The binder covered a helical surface of a small acid-soluble spore protein (alpha/beta type) from Tumebacillus, where leucine, isoleucine, valine and methionine side chains lay among polar and charged ones. Structures and outcomes alike came from computational prediction, with no assay behind them.

Target sequence: MADNNAQRMEKLIETLDEYIAQAKAGMNKNHKQIEDMRTDLTARGFGEALEEIEGVIEITGHHGQALGRLTMAGMVRGELLKILELSK

Starting minibinder, 79 residues: SKEEQRKFAKRQERAMSLIRELMDVYKDEPSEEAKKNRASLESILKDIDKSYRPLKISVNSDDDDEEAMEQKVAIMAEN

Here is the predicted structure of the unmutated complex.
Amino acid sequence: MADNNAQRMEKLIETLDEYIAQAKAGMNKNHKQIEDMRTDLTARGFGEALEEIEGVIEITGHHGQALGRLTMAGMVRGELLKILELSK
Amino acid sequence: SKEEQRKFAKRQERAMSLIRELMDVYKDEPSEEAKKNRASLESILKDIDKSYRPLKISVNSDDDDEEAMEQKVAIMAEN
């Protein structure tokens, strides 16, 4: 009984770890493409416009990612706590 | 707050306008780098627009949804 719940929790964690790794890999690829573009536009004299756009992107990305991460982490943590209580 | 959301929405509109201007820089350049850079700018524009439009749809359906969502996230984070 307790071993089955622990095994289910371990499988869930492994699945989430794989999902996170795939998301990080995709973000890293896009980062290089954006850095190459940033270099070109800065060389063309658009540095100030890029700073404004990057400021909005950072706030938008941080707010949306933080909200999504907090929501997912809270839901997953709550499910794990429910499973642990049932195994006692 | 509503004031912070309104100020941020104005920043988003200005950033989208700037992105469209930068896309025009590349519109007549045939190089593969220019095409990739224009596509990257278009992707950024769509990402900013999606963040803005989903929030507007939620606000339009109920005045309390934004604050209730933030409270739900805070409660979930405590768990």

Each design was made from, and compared with, the best one so far, called the reference.

## Design 1: P54->L

P54->L, in binder helix 2, was predicted to be strongly beneficial. The starting binder could not be placed reliably on the target, whereas the mutant docked with L54 against target L67. Leucine probably helped both by replacing a helix-disrupting proline and by offering a nonpolar surface. This design became the reference.

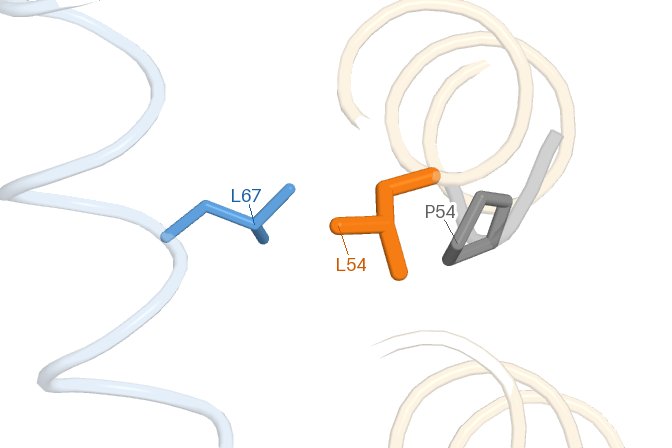
P54->L near target L67, with the old binder laid onto the new pose, the old side chain gray, the new one orange and target residues blue. In every panel, a dashed line is a polar contact in that particular model; the description keeps to bonds found in a majority of the models.

## Design 2: F8->Y and L41->R

With F8->Y and L41->R, predicted binding was much weaker. In the reference, F8 of helix 1 lay against target I59, T60 and H63, and binder L41 of helix 2 against target M37 and L41. The mutant lost its defined placement, perhaps because polar groups entered largely nonpolar contacts.

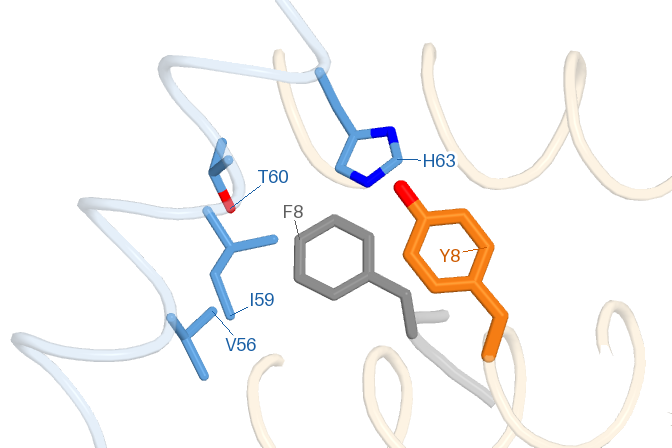
F8->Y, laid onto the earlier design's pose, with target V56, I59, T60 and H63.

## Design 3: I19->Y and V73->T

Combining I19->Y with V73->T was predicted to be highly deleterious. I19 in helix 1 had met target I53, and V73 in helix 3 had met target T71 and M75. No reliable complex remained, which could reflect crowding by tyrosine, the polarity of threonine, or both.

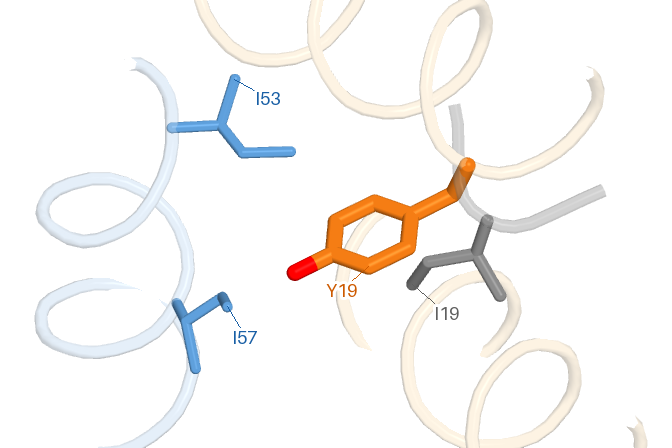
I19->Y with target I53 and I57.

## Design 4: R11->K and Y26->L

R11->K and Y26->L, both in helix 1, greatly weakened predicted binding. R11 had formed a salt bridge with target E52 and rested on V56, while Y26 had hydrogen-bonded to target D40 and leaned on the target's L41 and R44. Lysine kept the charge with less reach, and leucine lacked the ring and hydroxyl. Either difference might explain why the docking became uncertain.

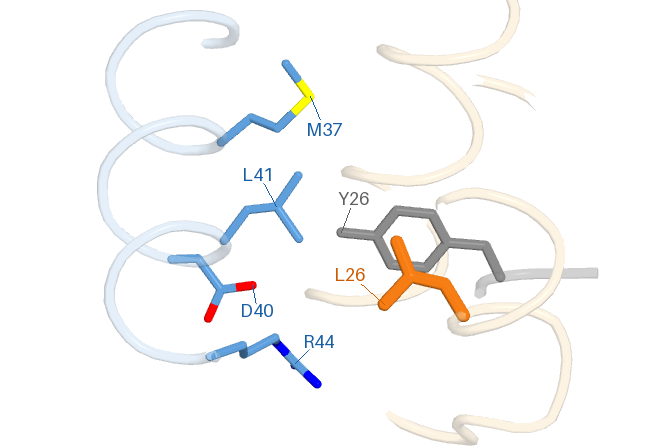
Y26->L with target M37, D40, L41 and R44.

## Design 5: L55->T

The helix 2 mutation L55->T was predicted to be deleterious. Leucine had only grazed target L67, and threonine just reached target H63. Binder S51 gained contact with target T60, but binder Q12 lost its hydrogen bond to that residue. The cost may therefore have been indirect, arising from a shift in the neighbouring interface.

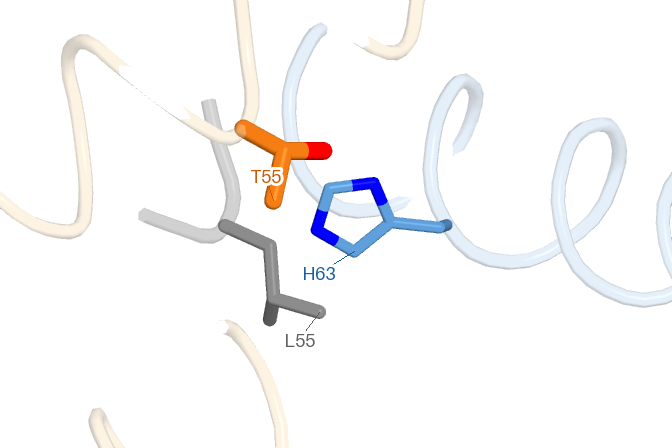
L55->T with target H63.

## Design 6: L54->Y and K72->Y

Together, L54->Y and K72->Y were predicted to be neutral. Y54 kept the contact with target L67, and Y72 in helix 3 settled against it too, where lysine had only brushed target L67 and T71. Binder V73 lost contact with target M75, possibly offsetting the gain. Neither mutation was kept.

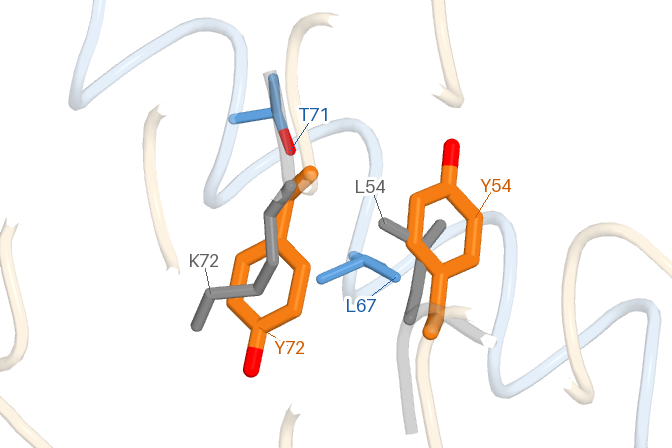
K72->Y and L54->Y with target L67 and T71.

## Design 7: Q12->A and A15->V

Predicted binding became far weaker after Q12->A and A15->V in helix 1, and the binder had no dependable position. Alanine could not supply the hydrogen bond from Q12 to target T60, and valine may have been too bulky where A15 had fitted against target V56. The two effects could not be separated.

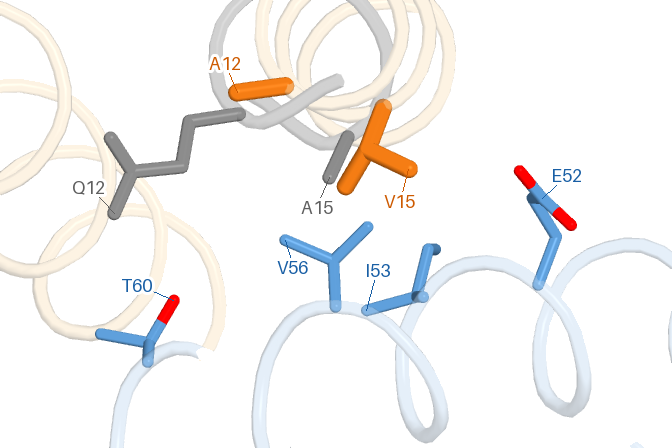
A15->V and Q12->A with target E52, I53, V56 and T60.

## Design 8: N37->Y and K72->T

N37->Y with K72->T left predicted binding essentially unchanged. In helix 2, N37 had touched target M37, and tyrosine extended this to target Q33, D36 and D40, although binder L41 parted from target L41. T72, like lysine, made only marginal contact. The ring's broader coverage brought no evident net gain, and the reference stood.

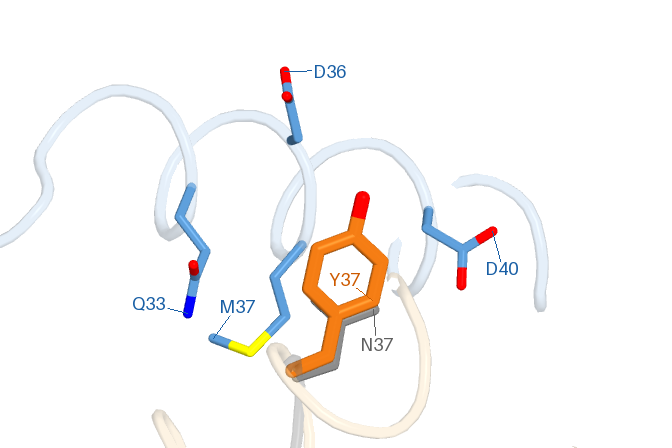
N37->Y with target Q33, D36, M37 and D40.

## Design 9: R11->E and Q12->N

The pair R11->E and Q12->N was predicted to be severely deleterious, yielding no trustworthy complex. Glutamate put a negative charge where R11 had paired with target E52, plausibly turning attraction into repulsion. Asparagine may also have been too short to preserve the hydrogen bond to target T60.

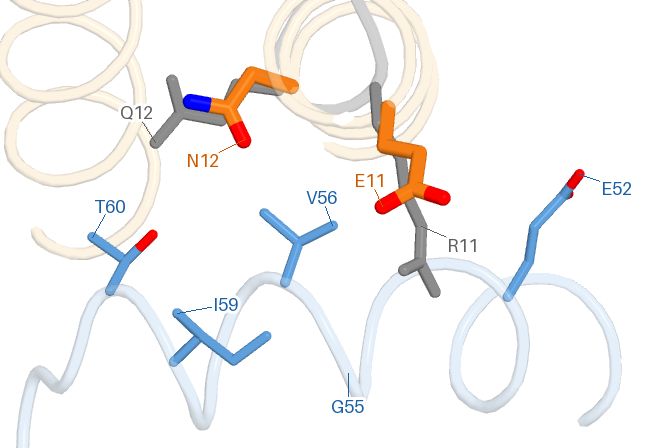
R11->E and Q12->N with target E52, G55, V56, I59 and T60.

## Design 10: Y26->W and V73->Y

Y26->W and V73->Y made predicted binding much weaker, and the binder's placement was unresolved. Tryptophan lacked the hydroxyl that probably linked Y26 to target D40, while tyrosine may have overfilled the space V73 occupied beside target T71 and M75.

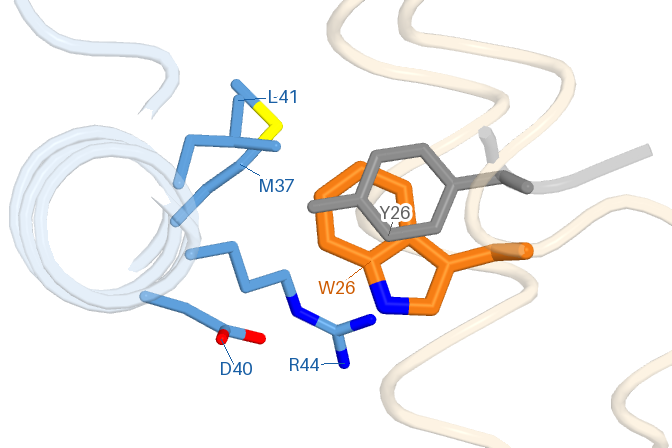
Y26->W with target M37, D40, L41 and R44.

## Design 11: K72->M

K72->M was predicted to be neutral. Lysine had skimmed target L67 and T71, and methionine skimmed only T71, while binder F8 gained contact with target V56. The new side chain apparently buried too little surface to matter, and the reference was retained.

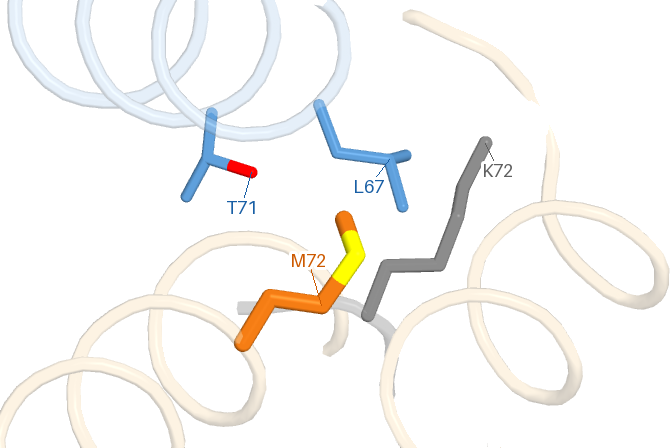
K72->M with target L67 and T71.

## Design 12: A15->L and N37->R

For A15->L with N37->R, the prediction was strongly deleterious. A15 had sat against target V56 and N37 against target M37, but the mutant found no convincing arrangement. As in design 7, a larger residue at position 15 may have held the helices apart, although arginine beside the target methionine could also have been responsible.

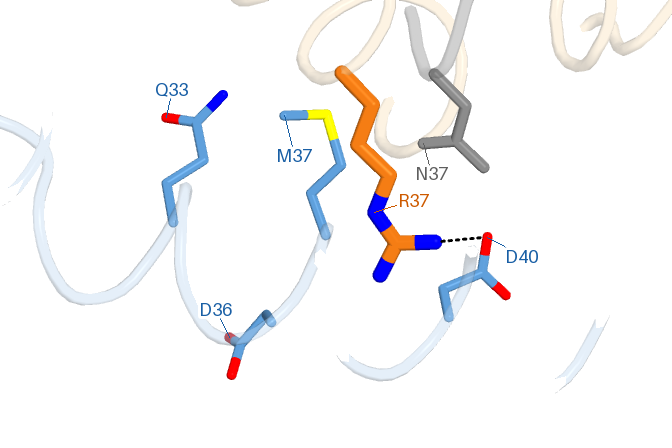
N37->R with target Q33, D36, M37 and D40.

## Design 13: F8->N and K72->Y

Predicted binding was weaker with F8->N and K72->Y. N8 still met target I59 and H63 and added a hydrogen bond to H63, but no longer reached target T60. Y72 rested on target L70, replacing faint contacts with L67 and T71. Elsewhere, binder R11 and Q12 gained packing and R14 paired with target E52, while binder D47 lost its salt bridge to target K29. Reduced nonpolar burial at position 8 may have outweighed the gains.

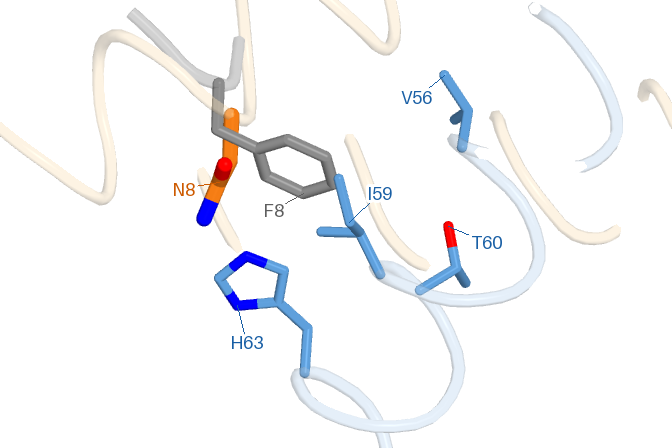
F8->N with target V56, I59, T60 and H63.

## Design 14: Y26->Q and E29->Q

Y26->Q and the loop mutation E29->Q were predicted to be highly deleterious. They removed both the ring lying on target L41 and R44 and the charge that paired E29 with target R44. Loosening this patch plausibly explained why the binder no longer docked reliably.

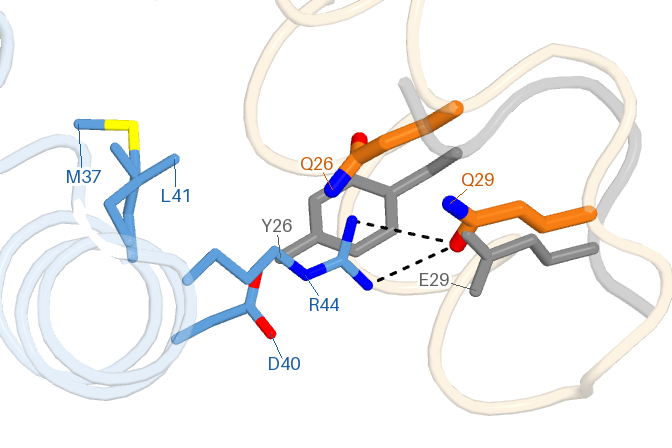
Y26->Q and E29->Q with target M37, D40, L41 and R44.

## Design 15: F8->L and S31->G

Predicted binding was stronger with F8->L and S31->G. L8 kept the contacts with target I59 and H63 but not T60, and loop position 31 had no persistent target contact before or after. Binder S40 gained contact with target M37, while binder Y26, K36 and L41 lost interactions with target R44, Q33 and L41, respectively. These contacts did not explain the improvement, which might reflect leucine's fit or a more flexible loop. Both mutations entered the reference.

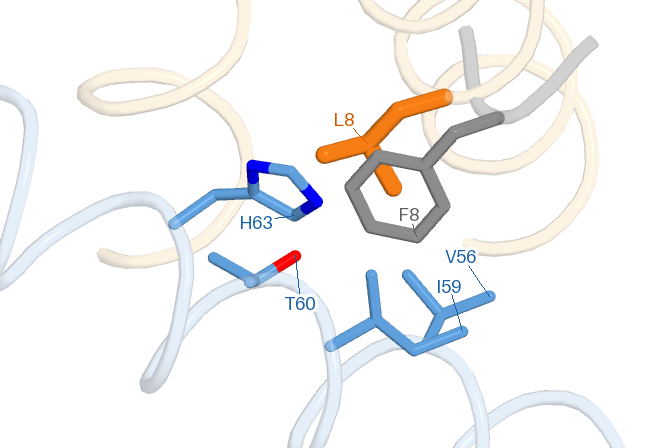
F8->L with target V56, I59, T60 and H63.

## Design 16: V59->I and K72->M

V59->I and K72->M were predicted to be strongly beneficial. Binder position 59, in helix 2, made no lasting target contact in either form, whereas M72 lay against target L67 after lysine had only grazed target T71. Binder I44 gained packing with target N30 and Q33, binder S40 moved from target M37 to Q33, and binder N37 and S40 lost hydrogen bonds to Q33. Because K72->M alone had been neutral, the gain probably depended on V59->I or on the changed background. Both mutations were kept.

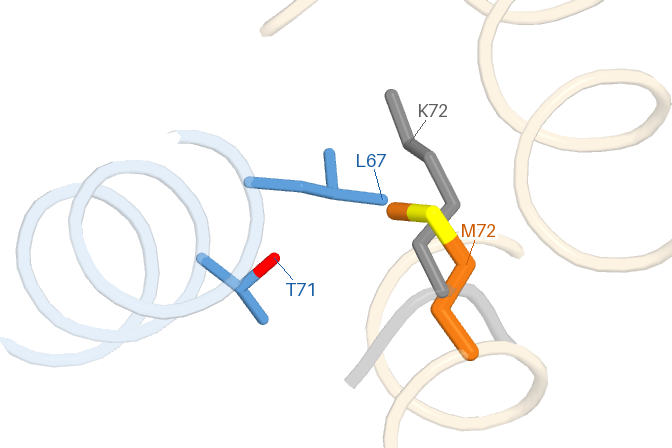
K72->M with target L67 and T71.

## The final design and the target's preferences

Design 16 was the best overall, carrying F8->L, S31->G, P54->L, V59->I and K72->M. Its interface was modelled with confidence, and its predicted binding was far stronger than at the start.

Final sequence: SKEEQRKLAKRQERAMSLIRELMDVYKDEPGEEAKKNRASLESILKDIDKSYRLLKISINSDDDDEEAMEQMVAIMAEN

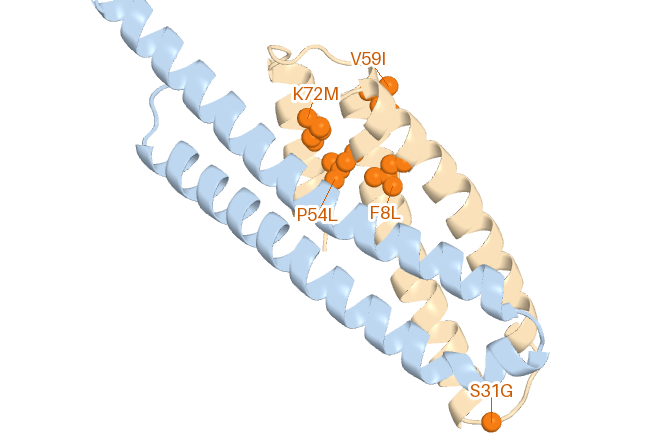
The whole final complex, with the target pale blue, the binder pale orange and side chains differing from the start as orange spheres.

The predictions favored nonpolar coverage of target Y19 and L67, provided by binder L54 and M76, with M72 also on L67. The clearest evidence concerned position 54, where leucine far outperformed proline and tyrosine appeared tolerated. Along helix 1, they favored a hydrophobic residue at position 8 against target I59 and H63, a small A15 against target V56, and aliphatic L18, I19 and L22 over the patch around target F46 and I53. In helix 2, binder L41 and I44 covered target M37, I34 and I57. The favored polar pairings were binder R11 with target E52, binder Q12 with target T60, binder Y26 with target D40, and binder E29 with target R44.

Predicted binding suffered with threonine at binder position 55, and in designs that enlarged positions 15 or 19, made 8 or 41 more polar, or replaced R11, Q12, Y26, E29 or V73. Apart from L55->T, these mutations came in pairs, so their individual costs remained inferences.